Client: The target is a bacterial integrase, possibly just one domain of it, and the binder is a nanobody.

Target sequence: MSFDPIAATESAKKVRALRKGKNYKKRTSKLEPFRAEIAKMYTSGASLELIALHLETKHKQYAARSTILRYLHSIGVTRHG

Starting nanobody: QVQLQESGGGLVQAGGSLRLSCAASGSTFSFVAMGWYRQAPGKQRELVAHSFRFGFDDYADSVKGRFTISRDNAKNTVYLQMNSLKPEDTAVYYCNAITAKSGSGYEKYWGQGTQVTVSS

Structure prediction before any mutation:
């Protein structure tokens, strides 16, 4: 939400990449509507299994643990633990 | 195993307040979340609020700013303070708890439900 000059620079690079590969679908993840809550749960200590259960129970959105992890990595979210 | 007992439902006028309580008994292990779902006639059960052990509270957008979830860890009890109630809040409210199983699994528990009716 806040403007971030580093994020703006990364967005410009992505726009140029999109021009090269017109079928690029990086931002079409089924999990994107739940981005903030998934990231917040993960960084707060929730296991991938608990996140999967939450998505299923609250949103009827089914995703394997590996799919959730790949999504988190794709948006730059990591956790030691 | 885990038993959930709800209280505090009833009939209230629009704009009024209610406080729901849910006491958990039978297990001292690993309540990773406690909270509330609701189901109105003809609709699917939906999240109202969940309090996760790791410090994350989750609210449905429709209740943010009006409802507050809280816990009394000494009593294994979760509360839902419902203010500024609207007729569309009318539903059966179900207490929900999530416990960690031995190993890597989770179990969900549900209460019997308590009716909240908001008249205009």
């Amino acid at each position: 939400m806040s403007f971030d000059p580093i994020a703006a620079t990364e967005s410009a690079k992505k726009v140029r990449a999109l021009r090269k590969g017109k079928n690029y679908k990086k931002r079409t993840s089924k999990l994107e509507p739940f981005r903030a809550e998934i990231a917040k749960m993960y960084t707060s200590g929730a296991s991938l299994e608990l996140i999967a259960l939450h998505l299923e129970t609250k949103h009827k959105q089914y995703a394997a643990r590996s799919t959730i992890l790949r999504y988190l990595h794709s948006i730059g979210v990591t956790r030691h633990g | 195993q885990v038993q959930l007992q709800e209280s505090g439902g009833g009939l209230v006028q629009a704009g009024g307040s209610l406080r729901l309580s849910c006491a958990a008994s039978g297990s001292t292990f690993s309540f990773v979340a406690m909270g509330w779902y609701r189901q109105a006639p003809g609709k699917q059960r939906e999240l109202v609020a969940h309090s996760f052990r790791f410090g994350f509270d989750d609210y449905a957008d429709s209740v943010k700013g009006r409802f507050t979830i809280s816990r009394d860890n000494a009593k294994n009890t979760v509360y839902l303070q419902m203010n500024s109630l609207k007729p569309e809040d009318t539903a059966v409210y179900y207490c929900n708890a999530i416990t960690a199983k031995s190993g890597s699994g989770y179990e969900k528990y549900w209460g019997q439900g308590t009716q909240v009716t908001v008249s205009s």

What is the site like?

Consultant: It is mostly helical, with the target's hydrophobic M41, L50 and L53 among polar and charged residues such as E37, E49, H54 and K58. Numbering sequentially along each chain, the nanobody meets it with F52, F54, F56 and D58 in CDR2 and I98, Y106 and K108 in CDR3, helped by CDR1 and the framework. None of these binders has been made or assayed; structures and outcomes alike are predictions.

Client: What does F56W do to the nanobody?

Consultant: The candidate ranks lower. F56 rests against target K40 and M41, while tryptophan leaves no reliable binding pose, perhaps because it is too bulky.

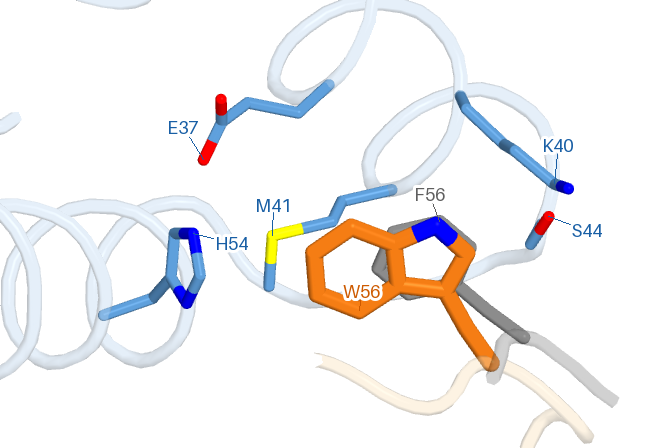
F56W near target E37, K40, M41, S44 and H54, with the old side chain gray, the new one orange and target residues blue. In every panel, a dashed line is a polar contact in that particular model; the description keeps to bonds found in a majority of the models.

Client: And A33V, S104G and Y106F together?

Consultant: Predicted affinity rises sharply, and this becomes the parent sequence, on which further substitutions build. Without its hydroxyl, residue 106 gives up a hydrogen bond to target S47 but adds L53 to its packing against E49 and L50. V33 now grazes target L50, and residue 104 still brushes E49. Better hydrophobic contact may explain the gain, though no substitution is isolated.

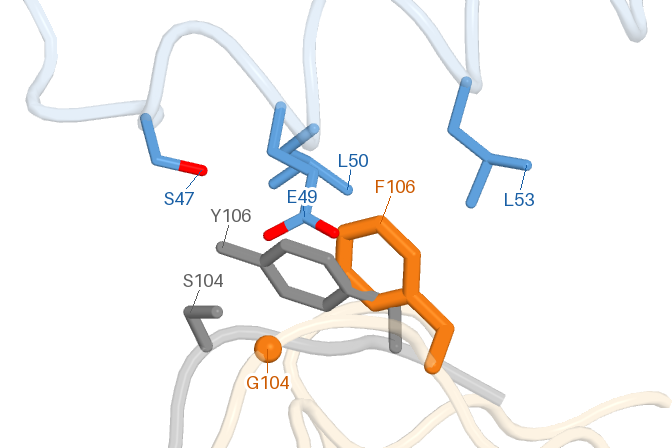
Y106F and S104G beside target S47, E49, L50 and L53.

Client: How about F106K?

Consultant: It ranks far lower, and cannot be placed with confidence. Lysine could in principle pair with target E49, but it seems a poor replacement for a ring covering L50 and L53.

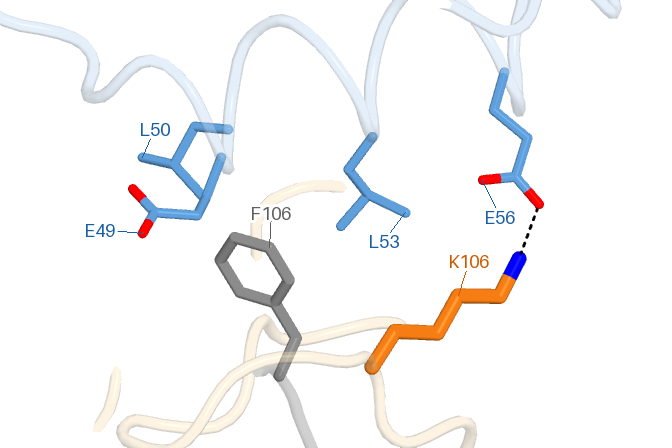
F106K with target E49, L50, L53 and E56.

Client: What happens with D58T?

Consultant: This candidate ranks higher and is the new parent sequence. Aspartate forms a salt bridge with target K58 but sits near the similarly negative E37. Neutral threonine keeps the contact with target H54, and binder H50 now meets target T57. Relieving the repulsion probably outweighs losing the bridge.

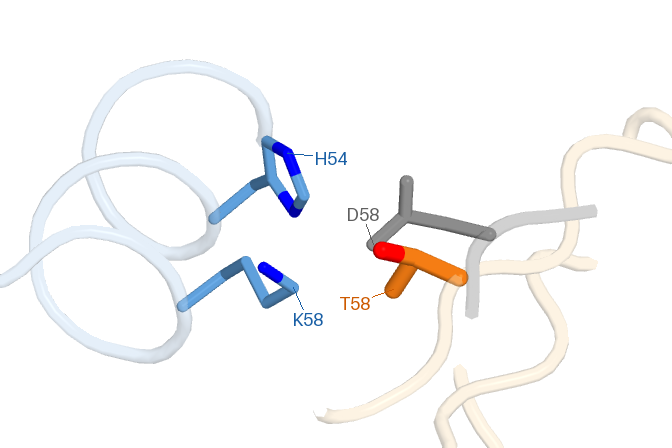
D58T next to target H54 and K58.

Client: What about F54Y, I98R, G104N and F106H?

Consultant: Predicted affinity falls steeply, with no dependable pose. In the parent sequence, F54 lies against target M41, S44 and A46, while I98 and F106 meet target L53. Making all three more polar plausibly weakens that packing.

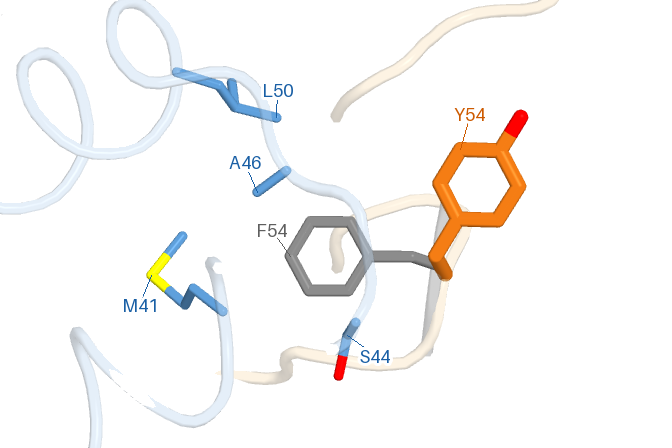
F54Y, overlaid on the earlier design's pose, with target M41, S44, A46 and L50.

Client: And F52W, G105H and K108M?

Consultant: That candidate ranks much lower, and its placement is uncertain. F52 nestles among target M41, L50 and H54, G105's backbone hydrogen-bonds to target E49, and K108 only skims L53. Extra bulk at binder position 52 or 105 could be responsible.

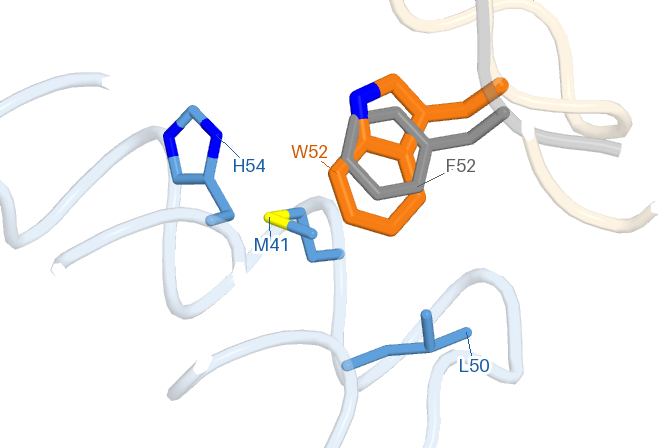
F52W among target M41, L50 and H54.

Client: How do F29S, F52Y, R53N and Y59S fare?

Consultant: Predicted affinity rises, and all four enter the parent sequence. Y52 keeps the ring's contacts with target M41, L50 and H54, and N53 gains a faint touch on L50. Binder residue 29 still lacks a steady contact, and 59 still grazes target K58. These small differences do not explain the gain.

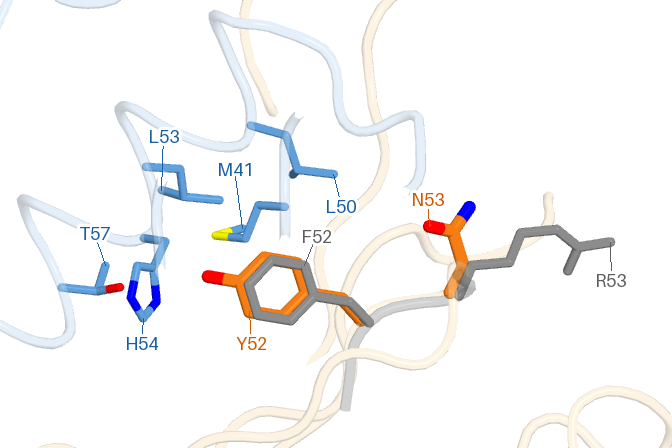
F52Y and R53N with target M41, L50, L53, H54 and T57.

Client: What does Y52W do alone?

Consultant: It ranks far lower. Tryptophan keeps tyrosine's partners and even reaches target L53, but binder F56 loses target H54, and binder D61 loses its salt bridge to target K58. The larger ring appears to fit at the expense of other contacts.

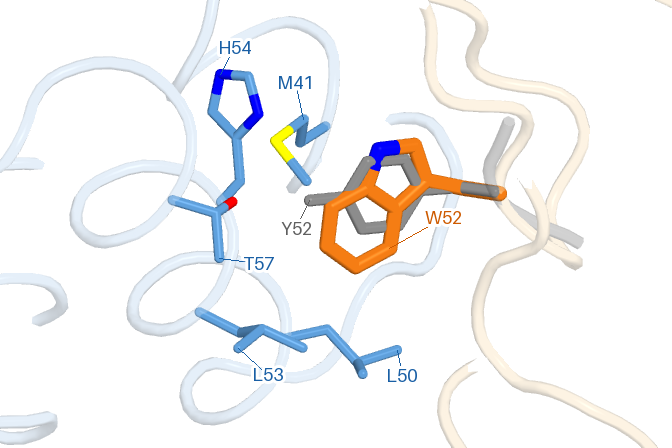
Y52W against target M41, L50, L53, H54 and T57.

Client: And V33A, M34I and T58D?

Consultant: There is a large fall in predicted affinity. A33 loses valine's light contact with target L50 and L53, and residue 34 has no steady contact either way. D58 regains its bridge to target K58, along with its closeness to E37.

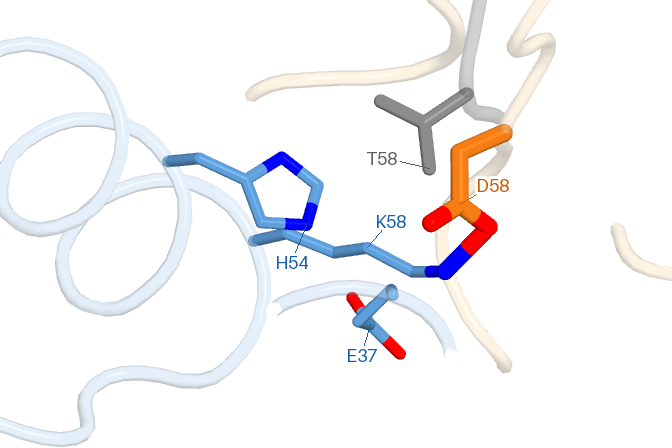
T58D with target E37, H54 and K58.

Client: What about T58D by itself?

Consultant: It also ranks far lower, so this substitution suffices for a large loss. Aspartate bridges to target K58, but binder D61's bridge to that lysine disappears, as does binder H50's contact with target T57. It seems to trade one bridge for another while adding repulsion from target E37.

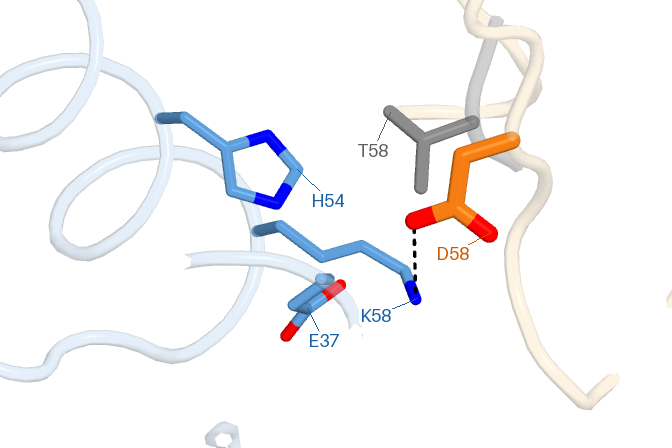
T58D alone, near target E37, H54 and K58.

Client: How about Y52V, T58N and G104K?

Consultant: Predicted affinity falls sharply, and no convincing pose emerges. Valine probably cannot span target M41, L50 and H54 as Y52 does. However, T58 against target H54 and G104 near E49 change too, so the cause is unresolved.

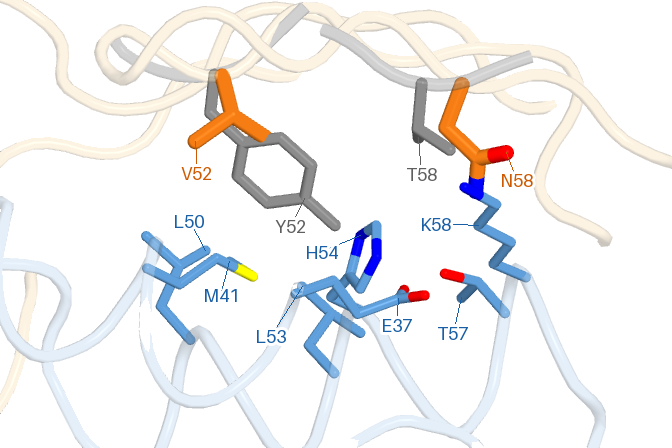
Y52V and T58N amid target E37, M41, L50, H54 and K58.

Client: And Y52T, F56D, S59W and G105K?

Consultant: This candidate ranks much lower and lacks a trustworthy pose. It removes the Y52 and F56 rings from target M41 and H54, and replaces the glycine that hydrogen-bonds to E49. Since F56 also touches target E37, aspartate there could be repelled.

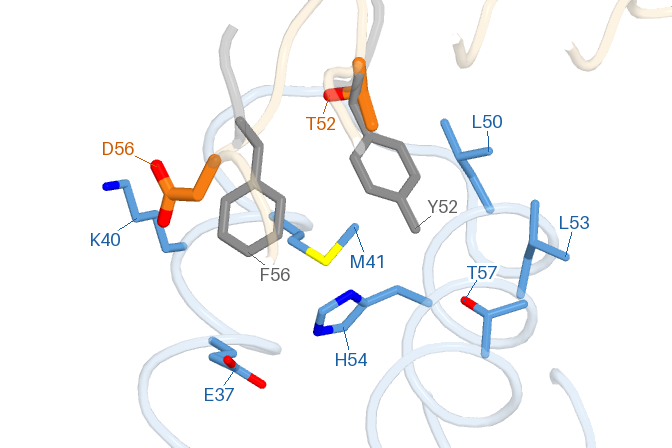
F56D and Y52T, laid onto the earlier design's pose, with target E37, K40, M41, L50 and H54.

Client: What comes of F54Y, F56Y, G104A and F106Y?

Consultant: A steep fall in predicted affinity, with the binding mode unclear. Three phenylalanines that lie against the target, around M41 and L50, each gain a hydroxyl. Burying hydroxyls without partners is costly, which may matter here, although G104A could contribute.

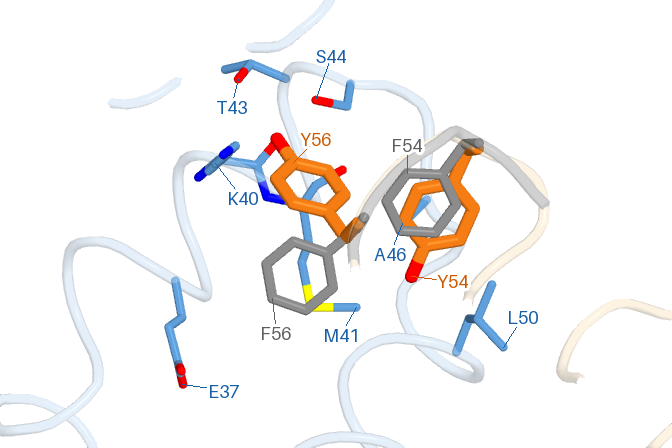
F54Y and F56Y, superposed on the earlier design's pose, near target E37, K40, M41, S44, A46 and L50.

Client: And V33M, F106N and K108V?

Consultant: The candidate ranks far lower. Where F106 presses against target E49, L50 and L53, asparagine only brushes S47, E49 and L50. Neither M33 nor V108 makes steady contact, and binder I98 loses target L53, suggesting that the leucines are left poorly covered.

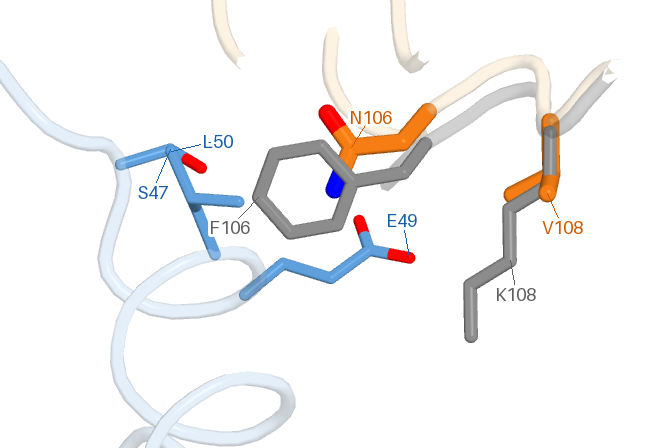
F106N and K108V, with the old binder laid onto the new pose, beside target S47, E49 and L50.

Client: What about N53F, G104Y and F106Y?

Consultant: Predicted affinity falls a long way, and the nanobody has no reliable placement. Large rings replace small residues that graze target L50 and E49, so crowding is possible. Tyrosine at 106 packs in the starting design, so it may not account for this alone.

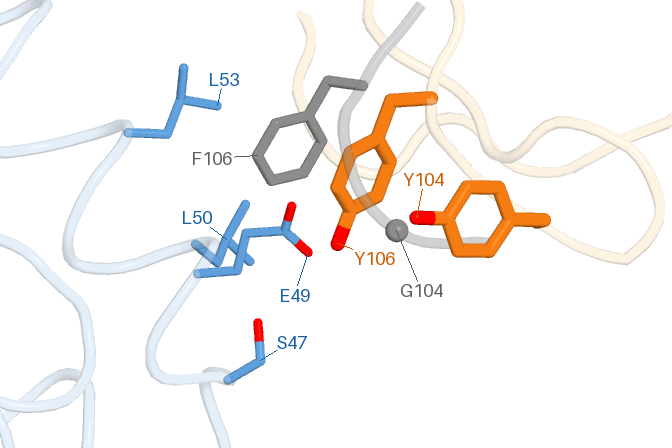
F106Y and G104Y, overlaid on the earlier design's pose, with target S47, E49, L50 and L53.

Client: How do N53D, F54Y, S59Q and I98W compare with the parent sequence?

Consultant: Together they rank lower. Y54 keeps target S44, A46 and L50 but loses M41, and D53 loses the faint contact with L50. Q59 and W98 retain their predecessors' partners. The missing methionine contact is one plausible cause.

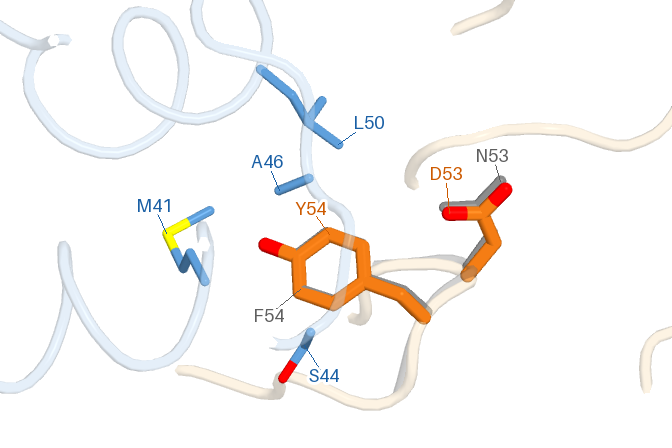
F54Y and N53D near target M41, S44, A46 and L50.

Client: And T58D, S59Y, T99R and K108H?

Consultant: Predicted affinity falls. D58 again pairs with target K58 close to E37, and binder D61's bridge is lost. R99 has no steady contact, and H108 still only skims target L53. Y59 adds a backbone hydrogen bond to target K58, which might be why the loss is milder than with T58D alone.

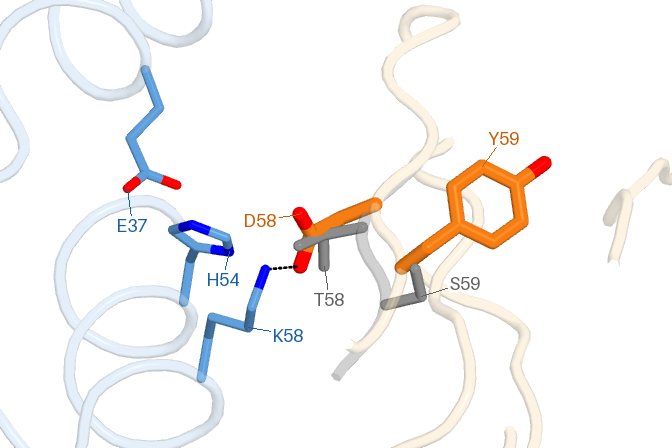
T58D and S59Y beside target E37, H54 and K58.

Client: What does N53L do?

Consultant: It ranks lower. The new leucine loses asparagine's slight touch on target L50, and binder D61's salt bridge goes. Yet binder Y52 and T58 gain hydrogen bonds to target H54 and K58, respectively, so the contacts give no clear explanation.

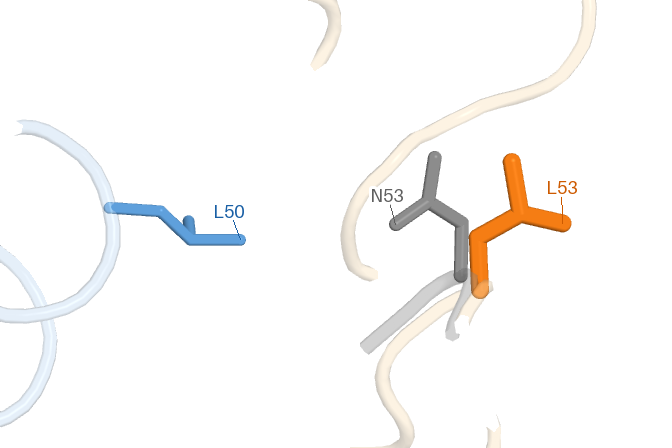
N53L near target L50.

Client: And H50Y, F54Y and F56T?

Consultant: Predicted affinity falls greatly, leaving no credible pose. Threonine is probably too small to replace F56 across target E37, K40, M41 and H54. Binder H50, against target T57, and F54 change as well, so the blame cannot be assigned.

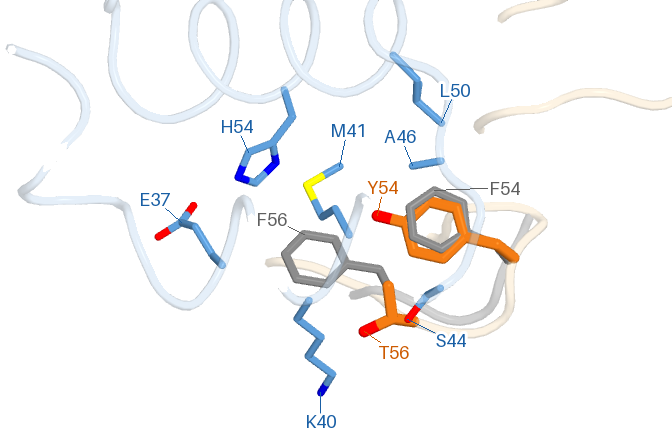
F54Y and F56T with target E37, K40, M41, S44, A46, L50 and H54.

Client: Which design is best overall?

Consultant: The one carrying F29S, A33V, F52Y, R53N, D58T, Y59S, S104G and Y106F. It ranks far higher than the start, and its interface is predicted with moderate confidence.

Final sequence: QVQLQESGGGLVQAGGSLRLSCAASGSTSSFVVMGWYRQAPGKQRELVAHSYNFGFDTSADSVKGRFTISRDNAKNTVYLQMNSLKPEDTAVYYCNAITAKSGGGFEKYWGQGTQVTVSS

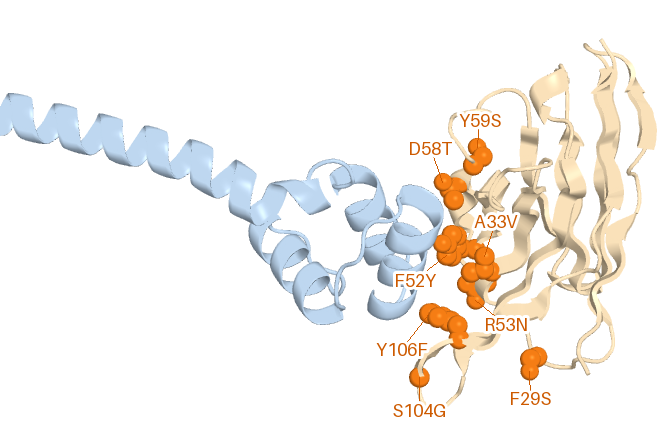
The whole final complex, with the target pale blue, the binder pale orange and side chains that differ from the start as orange spheres.

Client: So what does this target want from a binder?

Consultant: The predictions favor single aromatic rings over its hydrophobic patch. Binder Y52, F54 and F56 surround target M41, while F106 covers target L50 and L53, helped by binder V32 and I98. At binder position 58, they favor neutral threonine against target H54, leaving binder D61 to pair with target K58. Binder H50 meets target T57, and G105 offers its backbone to target E49.

Single substitutions argue against tryptophan at binder position 52 or 56, leucine at 53, aspartate at 58 and lysine at 106. Less directly, combined substitutions suggest avoiding small or polar replacements for the rings, hydroxyls on F54, F56 and F106, and bulky residues in place of G104 and G105.